User: The target is a GNAT family acetyltransferase from Gammaproteobacteria: MSIEIIKEAAWPEILKLQSEVYQLVDPESLEVLKDKWSRTPKCCFIYRDCEELKGYLLAHSWNKEQPPKLFNALPKNTEGDILFLHDLAIASSSFCQGIGSKLMKHLVGIATGLGFKEIRLVSVQNSEMFWQRQGFKPLPEKVCKSYGADAQLMWRKL

The starting design is an 84-residue minibinder: MPRYSFEVVGRNVVWMLVRADSTDAEAKEYVREVGAELAADPKYRGRRFTVFVFESDGDVSSTRDWSKYPLRSYMRLDADGEVQ

Structure prediction before any mutation:
């Protein structure tokens, strides 16, 4: 098994997994995802086991209190002390193998070494318990309706 | 034998295999043909797709281990099956 940075060749498998995980929502376009990936590529990973992609994580630098708008390319300048965790997706066949926690531990180590001060994310689909176990706490700011009705901005210190 | 093959591997994702000696114009025409086929199929009609194009030095028709084929390009199909 390995955790690897994302390279161009991984995108077919990343989109395949995205389509399996997010069956009830319209996906962001590949162009939008690659824009986000290109901002902080050192913080974007895949988890591979037996040559099979079992998970991916996308994060990028950020500098605003409001989360980025979904379905749009990021603003020109996103440099800042916040690492925004855009997406963490795990193959359903691989649940209970701790892949999400392994990807998060790897991200925390890399992000700390790069000088980020905090990670933020928008919790959706009732995922708050998982994120609380990863050390995240809710923030009171309202999030854009494009994230859905159950969306909750969360953060953790690095 | 066939000049390409493809598989719908996700809700909005197609993987296509072409011969490595295919030109960019030929690969685009193959994507256009796939778009027409998917737009005509009630199971897929109205969906947008990302088509990832892989290439092979050999046969493109056999059962495949996609991990051995290099990724060449990708193209998008809109809801009407047209290449963007």
């Amino acid at each position: 098994m390995s955790i690897e940075i994302i390279k161009e060749a991984a995108w077919p498998e990343i989109l395949k997994l995205q389509s399996e995980v997010y069956q009830l929502v319209d996906p962001e376009s590949l162009e939008v995802l690659k824009d986000k990936w290109s901002r902080t590529p050192k913080c974007c990973f895949i988890y591979r086991d037996c040559e099979e992609l079992k998970g991916y994580l996308l994060a990028h630098s950020w500098n605003k209190e409001q989360p980025p708008k979904l379905f749009n390319a990021l603003p020109k300048n996103t440099e800042g002390d916040i690492l925004f965790l855009h997406d963490l997706a795990i193959a359903s066949s691989s649940f209970c193998q701790g892949i999400g926690s392994k990807l998060m531990k790897h991200l925390v180590g890399i992000a700390t070494g790069l000088g980020f001060k905090e990670i933020r994310l928008v919790s959706v689909q009732n995922s708050e318990m998982f994120w609380q176990r990863q050390g995240f706490k809710p923030l009171p700011e309202k999030v854009c309706k494009s994230y859905g009705a159950d969306a909750q901005l969360m953060w953790r210190k690095l | 034998m066939p000049r390409y093959s493809f598989e719908v591997v996700g809700r909005n994702v197609v993987w296509m295999l072409v011969r490595a000696d295919s030109t960019d114009a030929e690969a685009k025409e193959y994507v256009r043909e796939v778009g027409a086929e998917l737009a005509a199929d009630p199971k897929y009609r109205g969906r947008r797709f990302t088509v990832f194009v892989f290439e092979s030095d050999g046969d493109v028709s056999s059962t495949r281990d996609w991990s051995k084929y290099p990724l060449r390009s990708y193209m998008r199909l809109d809801a009407d099956g047209e290449v963007q």

Where do they meet?

Advisor: All structures and binding effects here are computed, and none has been tested experimentally. The binder lays its strands across a mostly helical site. Binder Phe52 sits against target Trp11, Pro12, Leu15 and Leu30, while binder Trp15 covers target Pro12, Glu13 and Lys16. Polar target residues, including Gln23 and Glu31, border this hydrophobic patch.

User: Predict the consequence of V13I/F52L/Y74L for target engagement.

Advisor: Probably much weaker engagement than the starting design, which stays. These binder strand positions all touch the hydrophobic patch: Val13 at target Leu15, Tyr74 at target Leu30, and Phe52 across both. The candidate has no reliable pose. Its new side chains are all nonpolar, which suggests that hydrophobicity alone is insufficient.

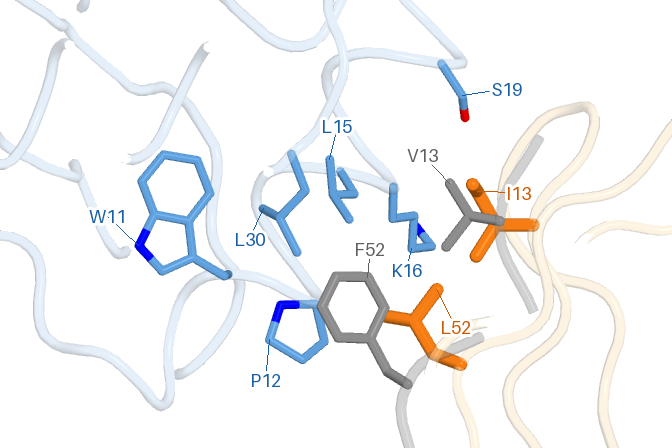
F52L and V13I are shown with old side chains gray, new ones orange, and target residues including Trp11, Pro12, Leu15 and Leu30 blue. In every panel, a dashed line is a polar contact in that particular model; the description keeps to bonds found in a majority of the models.

User: Is W15N/F54Y/Y74L predicted to be a poorer binder than the best design so far?

Advisor: Yes, a far poorer one in the prediction. Binder Trp15 and Phe54 originally share target Pro12, with binder Tyr74 on target Leu30. Asparagine and leucine remove aromatic surface, and tyrosine adds a hydroxyl at position 54. Lost packing is plausible, but the candidate cannot be placed with confidence.

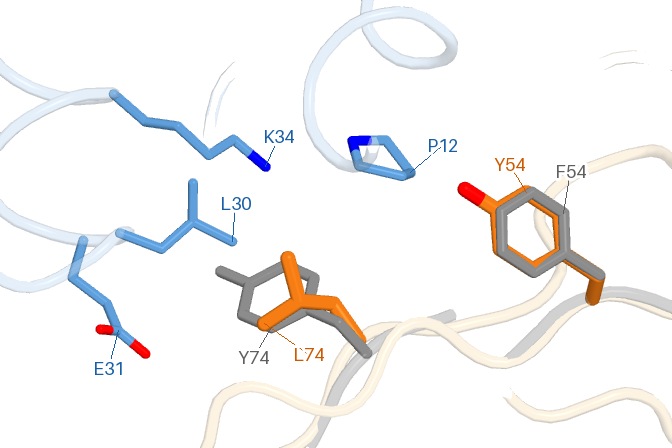
Y74L and F54Y are laid onto the earlier pose beside target Pro12, Leu30, Glu31 and Lys34.

User: Gain, loss or no change from R11P/L71Y/R76G?

Advisor: A predicted gain, and all three swaps carry forward. In one binder loop, Arg11 gives up a hydrogen bond to the backbone of target Gln23, and Pro11 rests against target Ser19. In another, Tyr71 keeps leucine's contact with target Pro12 and also reaches target Glu8. On the fourth strand, Gly76 loses arginine's salt bridge to target Glu31, which binder Tyr74 now touches. A stiffer loop and a broader ring may outweigh the lost polar bonds, though no single swap can take the credit.

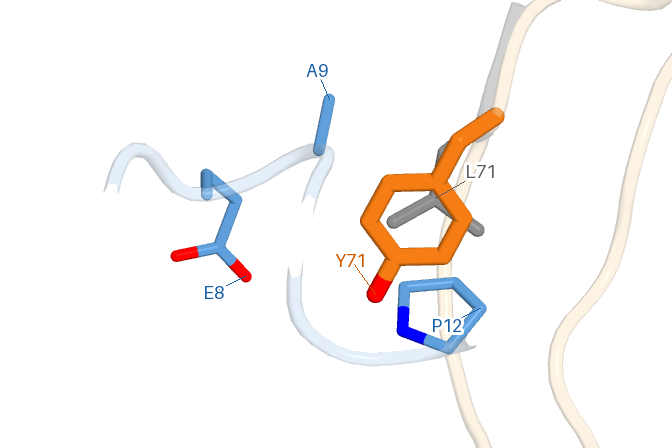
L71Y is shown with target Glu8, Ala9 and Pro12.

User: Is F52Y/Y71H/Y74R likely to be harmful to binding?

Advisor: Yes, likely very harmful. Binder Phe52 faces the hydrophobic patch, where an added hydroxyl could be costly to bury. The swaps also shrink binder Tyr71's ring beside target Glu8 and Pro12, and replace binder Tyr74 with a charged chain near target Leu30 and Glu31. No dependable pose shows which matters most.

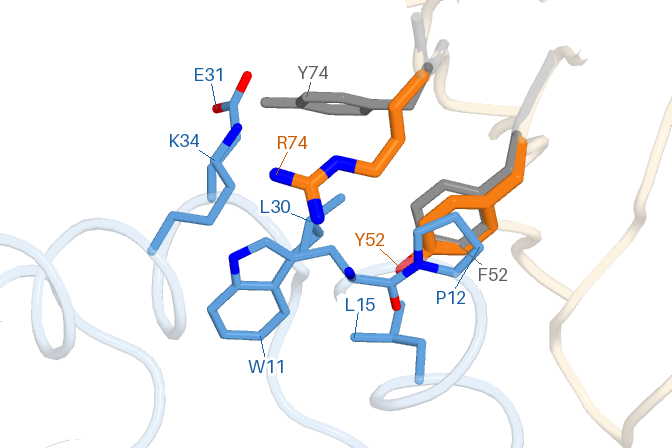
F52Y and Y74R are overlaid on the earlier pose near target Trp11, Leu15, Leu30 and Glu31.

User: Predict what V13A/Y71W/Y74Q does to target engagement.

Advisor: It probably weakens greatly. Alanine shortens binder Val13, which touches target Leu15, and glutamine removes binder Tyr74's ring from target Leu30. Tryptophan needs more room than binder Tyr71 beside target Pro12. Gaps or crowding could result, but the new contacts are uncertain.

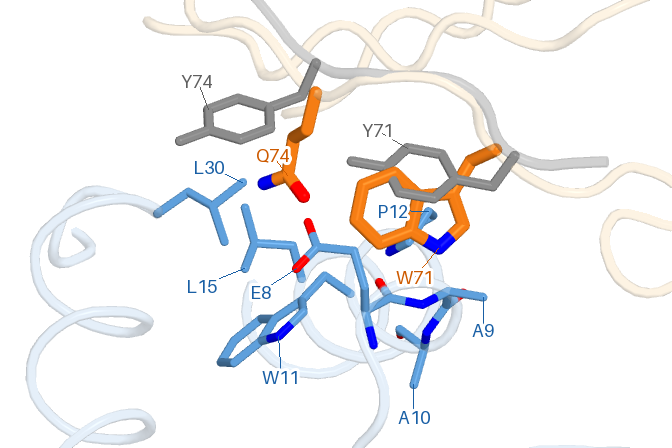
Y74Q and Y71W are laid onto the earlier pose near target Glu8, Pro12, Leu15 and Leu30.

User: Should we expect F52I/F54M/Y71E to bind more poorly than the best design so far?

Advisor: Yes, it is expected to bind far more poorly. Binder Phe52, Phe54 and Tyr71 all meet target Pro12, and aromatic faces generally suit a proline ring. This candidate removes all three and finds no convincing pose, possibly because that enclosure is gone.

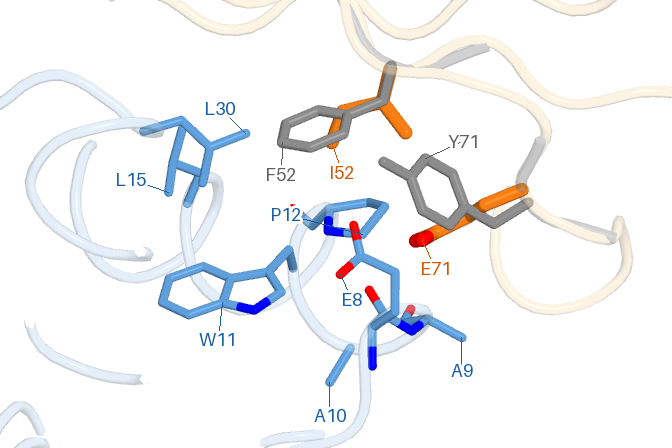
F52I and Y71E are overlaid on the earlier pose with target Glu8, Trp11, Pro12 and Leu15.

User: Gain, loss or no change from P11Y/W15V/Y71H?

Advisor: A large predicted loss. Valine is probably too short to match binder Trp15's span over target Pro12, Glu13 and Lys16. The binder also exchanges rigid Pro11 beside target Ser19 for a bulky ring, and Tyr71 for a smaller one. Without a trustworthy pose, these effects remain conjecture.

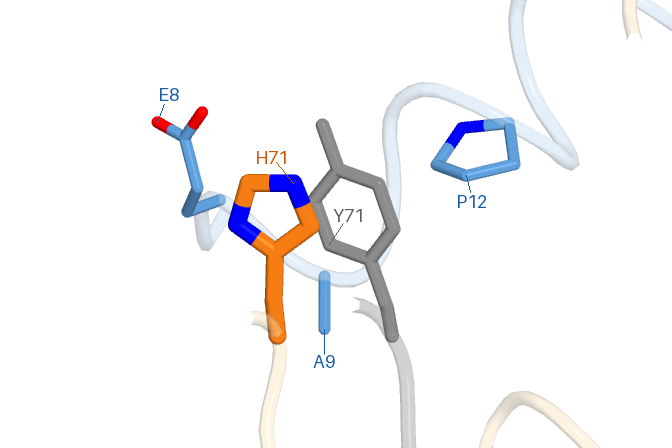
Y71H appears beside target Glu8, Ala9 and Pro12.

User: Is V9A/G10K/T50S likely to harm binding?

Advisor: Yes, likely severely. On the binder's first strand, Val9 leans on target Lys16 and Gly10 grazes target Ser19. On the third, Thr50 meets target Leu15 and Leu30. Alanine and serine trim nonpolar surface, while the new lysine might repel target Lys16, although the candidate's placement is unresolved.

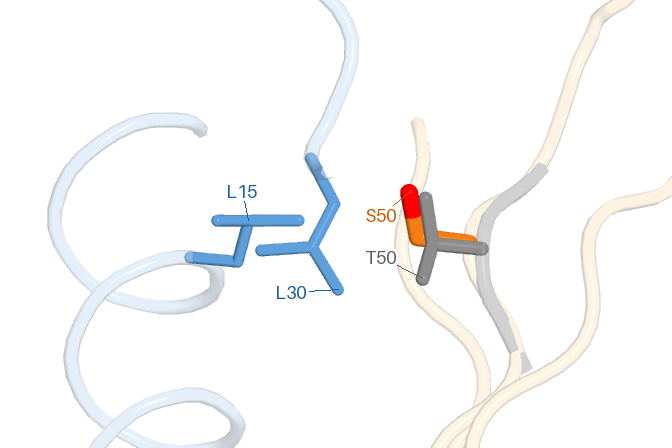
T50S is laid onto the earlier pose beside target Leu15 and Leu30.

User: Predict the consequence of T50K/F52I/Y74F for engagement.

Advisor: Probably far weaker engagement. All three original binder residues touch target Leu30. The swaps bring a charge toward that nonpolar surface, remove binder Phe52's ring and strip binder Tyr74's hydroxyl. No reliable pose emerges, and the hydroxyl's own importance cannot be separated out.

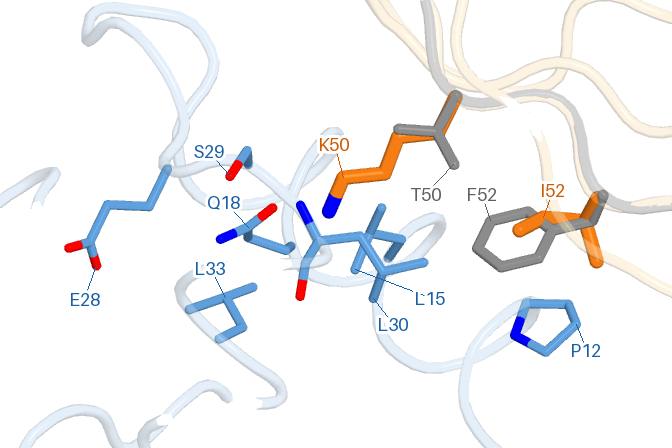
T50K and F52I are overlaid on the earlier pose near target Pro12, Leu15, Glu28 and Leu30.

User: Is P11E/V13A/Y71E a poorer predicted binder than the best design so far?

Advisor: Yes, it is predicted to be much poorer. Glutamates replace binder Pro11, beside target Ser19, and binder Tyr71, beside target Glu8 and Pro12. Repulsion from Glu8 could contribute, as could shortening binder Val13 over target Leu15, but the pose is too uncertain to tell.

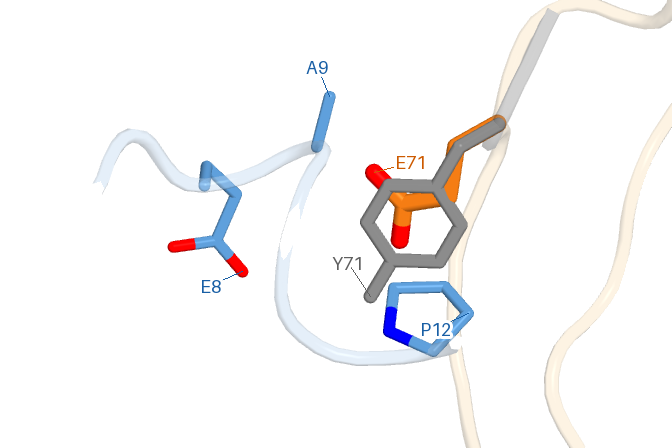
Y71E is laid onto the earlier pose with target Glu8, Ala9 and Pro12.

User: Gain, loss or no change from G10A/S61T/D65E?

Advisor: A computed gain, making this the best design so far, with all three swaps kept. Where binder Gly10 only brushes target Ser19, Ala10 sits against target Lys16, and nearby binder Asn12 gains a backbone hydrogen bond to target Ser19. The added methyl may suit lysine's hydrocarbon stem and help settle the adjoining loop. Binder loop positions 61 and 65 make no persistent target contact before or after, though indirect contributions remain possible.

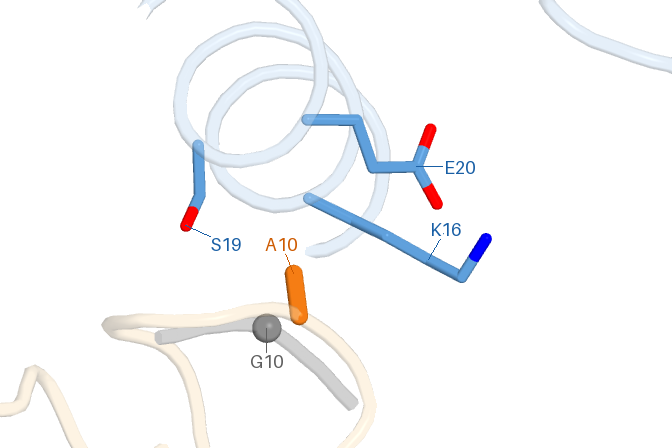
G10A is shown with target Lys16, Ser19 and Glu20.

User: Is A10L/N12P/T50R likely to be harmful to binding?

Advisor: Yes, likely very harmful. The pose shifts, and binder Leu10 only skims target Glu20, losing alanine's contact with target Lys16. Binder Pro12 gives up asparagine's hydrogen bonds to target Ser19 and its contact with target Pro27, while binder Pro11 also leaves Ser19. Binder Arg50 keeps threonine's contact with target Leu15, reaches target Pro27 and hydrogen-bonds to the backbone of target Glu28. Those additions apparently cannot offset the disturbed loop, where proline has no hydrogen to donate.

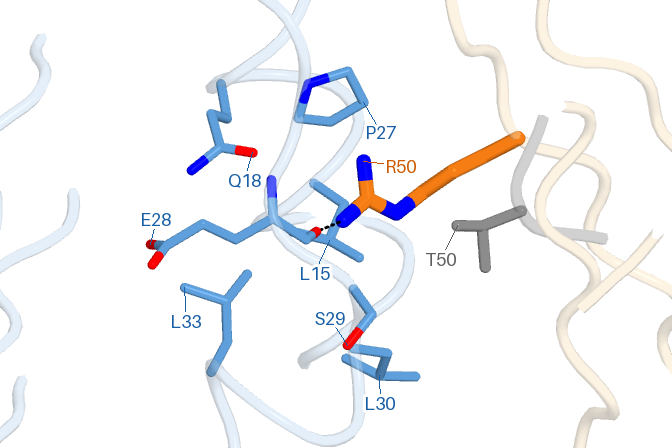
T50R appears among target Leu15, Pro27, Glu28 and Leu30.

User: Predict how A10G/Y71L/Y74R affects target engagement.

Advisor: Probably much weaker engagement. In the best design so far, binder Tyr71 hydrogen-bonds to target Glu8 and Lys34, which a leucine side chain cannot do. Glycine removes the methyl on target Lys16, and arginine replaces the ring on target Leu30. The candidate has no credible pose. Binder Gly10 and Leu71 both occur in the starting design, which does have one, so suspicion falls on Y74R, without proof.

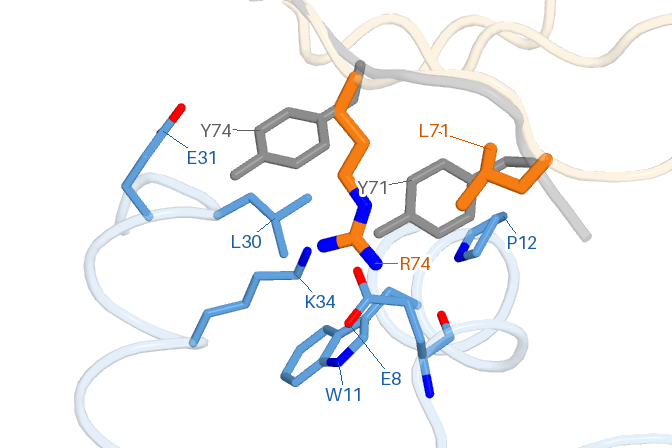
Y74R and Y71L are overlaid on the earlier pose near target Glu8, Pro12, Leu30 and Lys34.

User: Is P11A/Y71P/Y74R expected to be a poorer binder than the best design so far?

Advisor: Yes, far poorer as modelled. Alanine may loosen the binder loop where Pro11 meets target Ser19 and Gln23. Proline lacks binder Tyr71's reach and hydroxyl, and arginine again displaces the ring on target Leu30. The new contacts cannot be established.

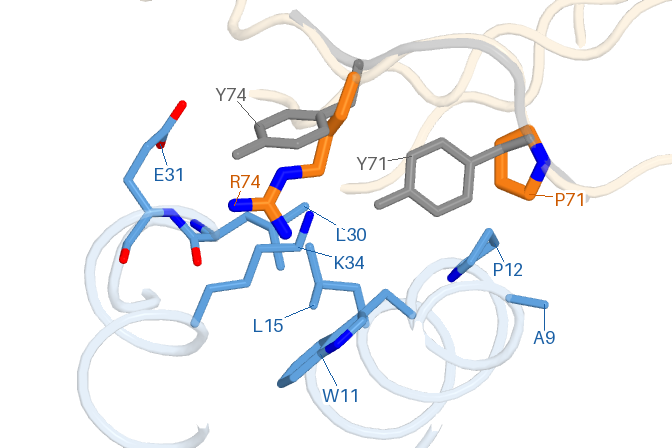
Y71P and Y74R are laid onto the earlier pose beside target Pro12, Leu30, Glu31 and Lys34.

User: Gain, loss or no change from T50A/F52A/F54M?

Advisor: A large predicted loss. Binder Ala50 loses threonine's contact with target Leu15. Binder Ala52 retains target Pro12 but loses target Trp11, Leu15 and Leu30, while binder Met54 still meets Pro12. Binder Val13 newly touches target Lys16, and binder Trp15 hydrogen-bonds to the backbone of target Pro12, but these seem poor compensation for uncovering the hydrophobic patch.

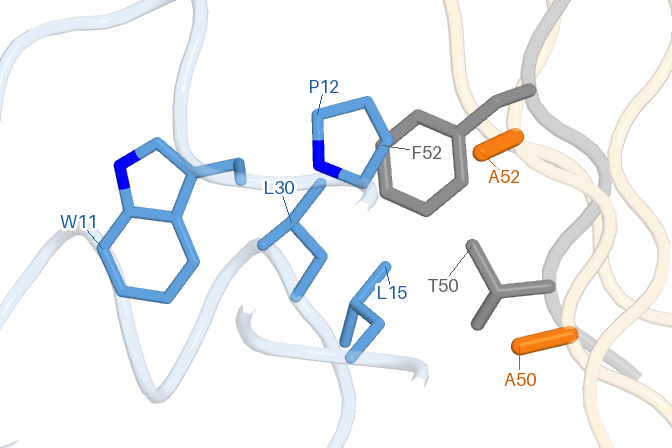
F52A and T50A are shown with target Trp11, Pro12, Leu15 and Leu30.

User: Is V9S/A10S/F52H likely to harm binding?

Advisor: Yes, likely by a wide margin. Serines replace binder Val9 and Ala10 against target Lys16, and histidine replaces binder Phe52 over the hydrophobic patch. Each makes a packing surface more polar and perhaps harder to bury, though no confident placement confirms this.

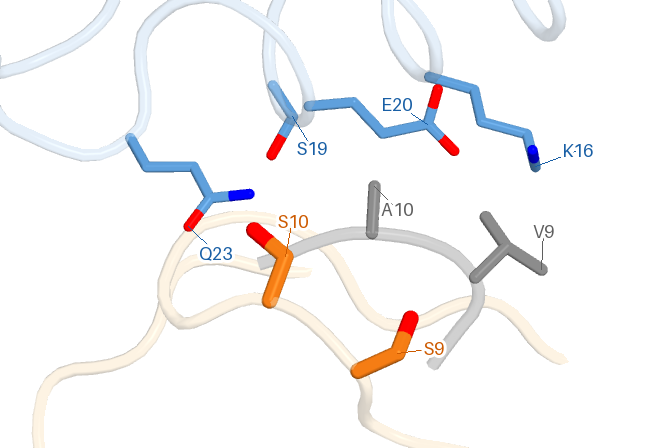
V9S and A10S are overlaid on the earlier pose with target Lys16, Ser19, Glu20 and Gln23.

User: Which design is best overall?

Advisor: The one carrying G10A/R11P/S61T/D65E/L71Y/R76G, predicted to be far better than the start: MPRYSFEVVAPNVVWMLVRADSTDAEAKEYVREVGAELAADPKYRGRRFTVFVFESDGDVTSTREWSKYPYRSYMGLDADGEVQ

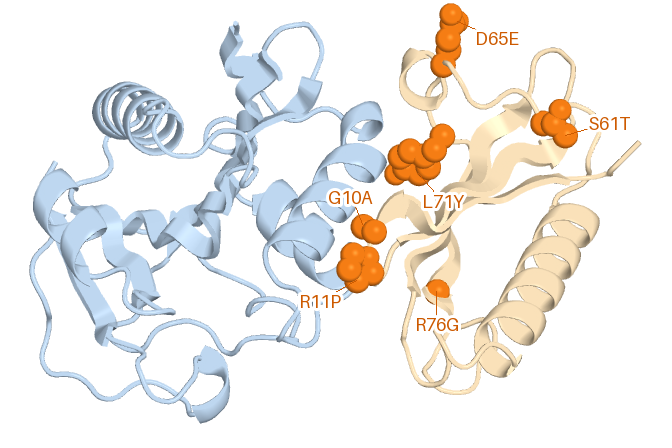
The whole final complex shows the target in pale blue and the binder in pale orange, with side chains that differ from the start as orange spheres.

User: What does this target want from a binder?

Advisor: The predictions favor aromatic cover for the hydrophobic patch: binder Phe52 at its center, Trp15, Phe54 and Tyr71 around target Pro12, and binder Tyr74 on target Leu30. Compact, branched binder Val13 and Thr50 complete the packing on target Leu15.

At the edges, they favor small nonpolar binder Val9 and Ala10 against target Lys16, rigid binder Pro11 beside target Ser19 and Gln23, and hydrogen bonds from binder Asn12 to target Ser19 and binder Tyr71 to target Glu8 and Lys34. The salt bridge from binder position 76 appears dispensable alongside the other retained swaps.

They disfavor shrinking the central rings, adding charge or polarity over the patch, and removing the loops' hydrogen bonds to target Ser19, Glu8 and Lys34. Because every candidate combines swaps, each positional preference remains an inference.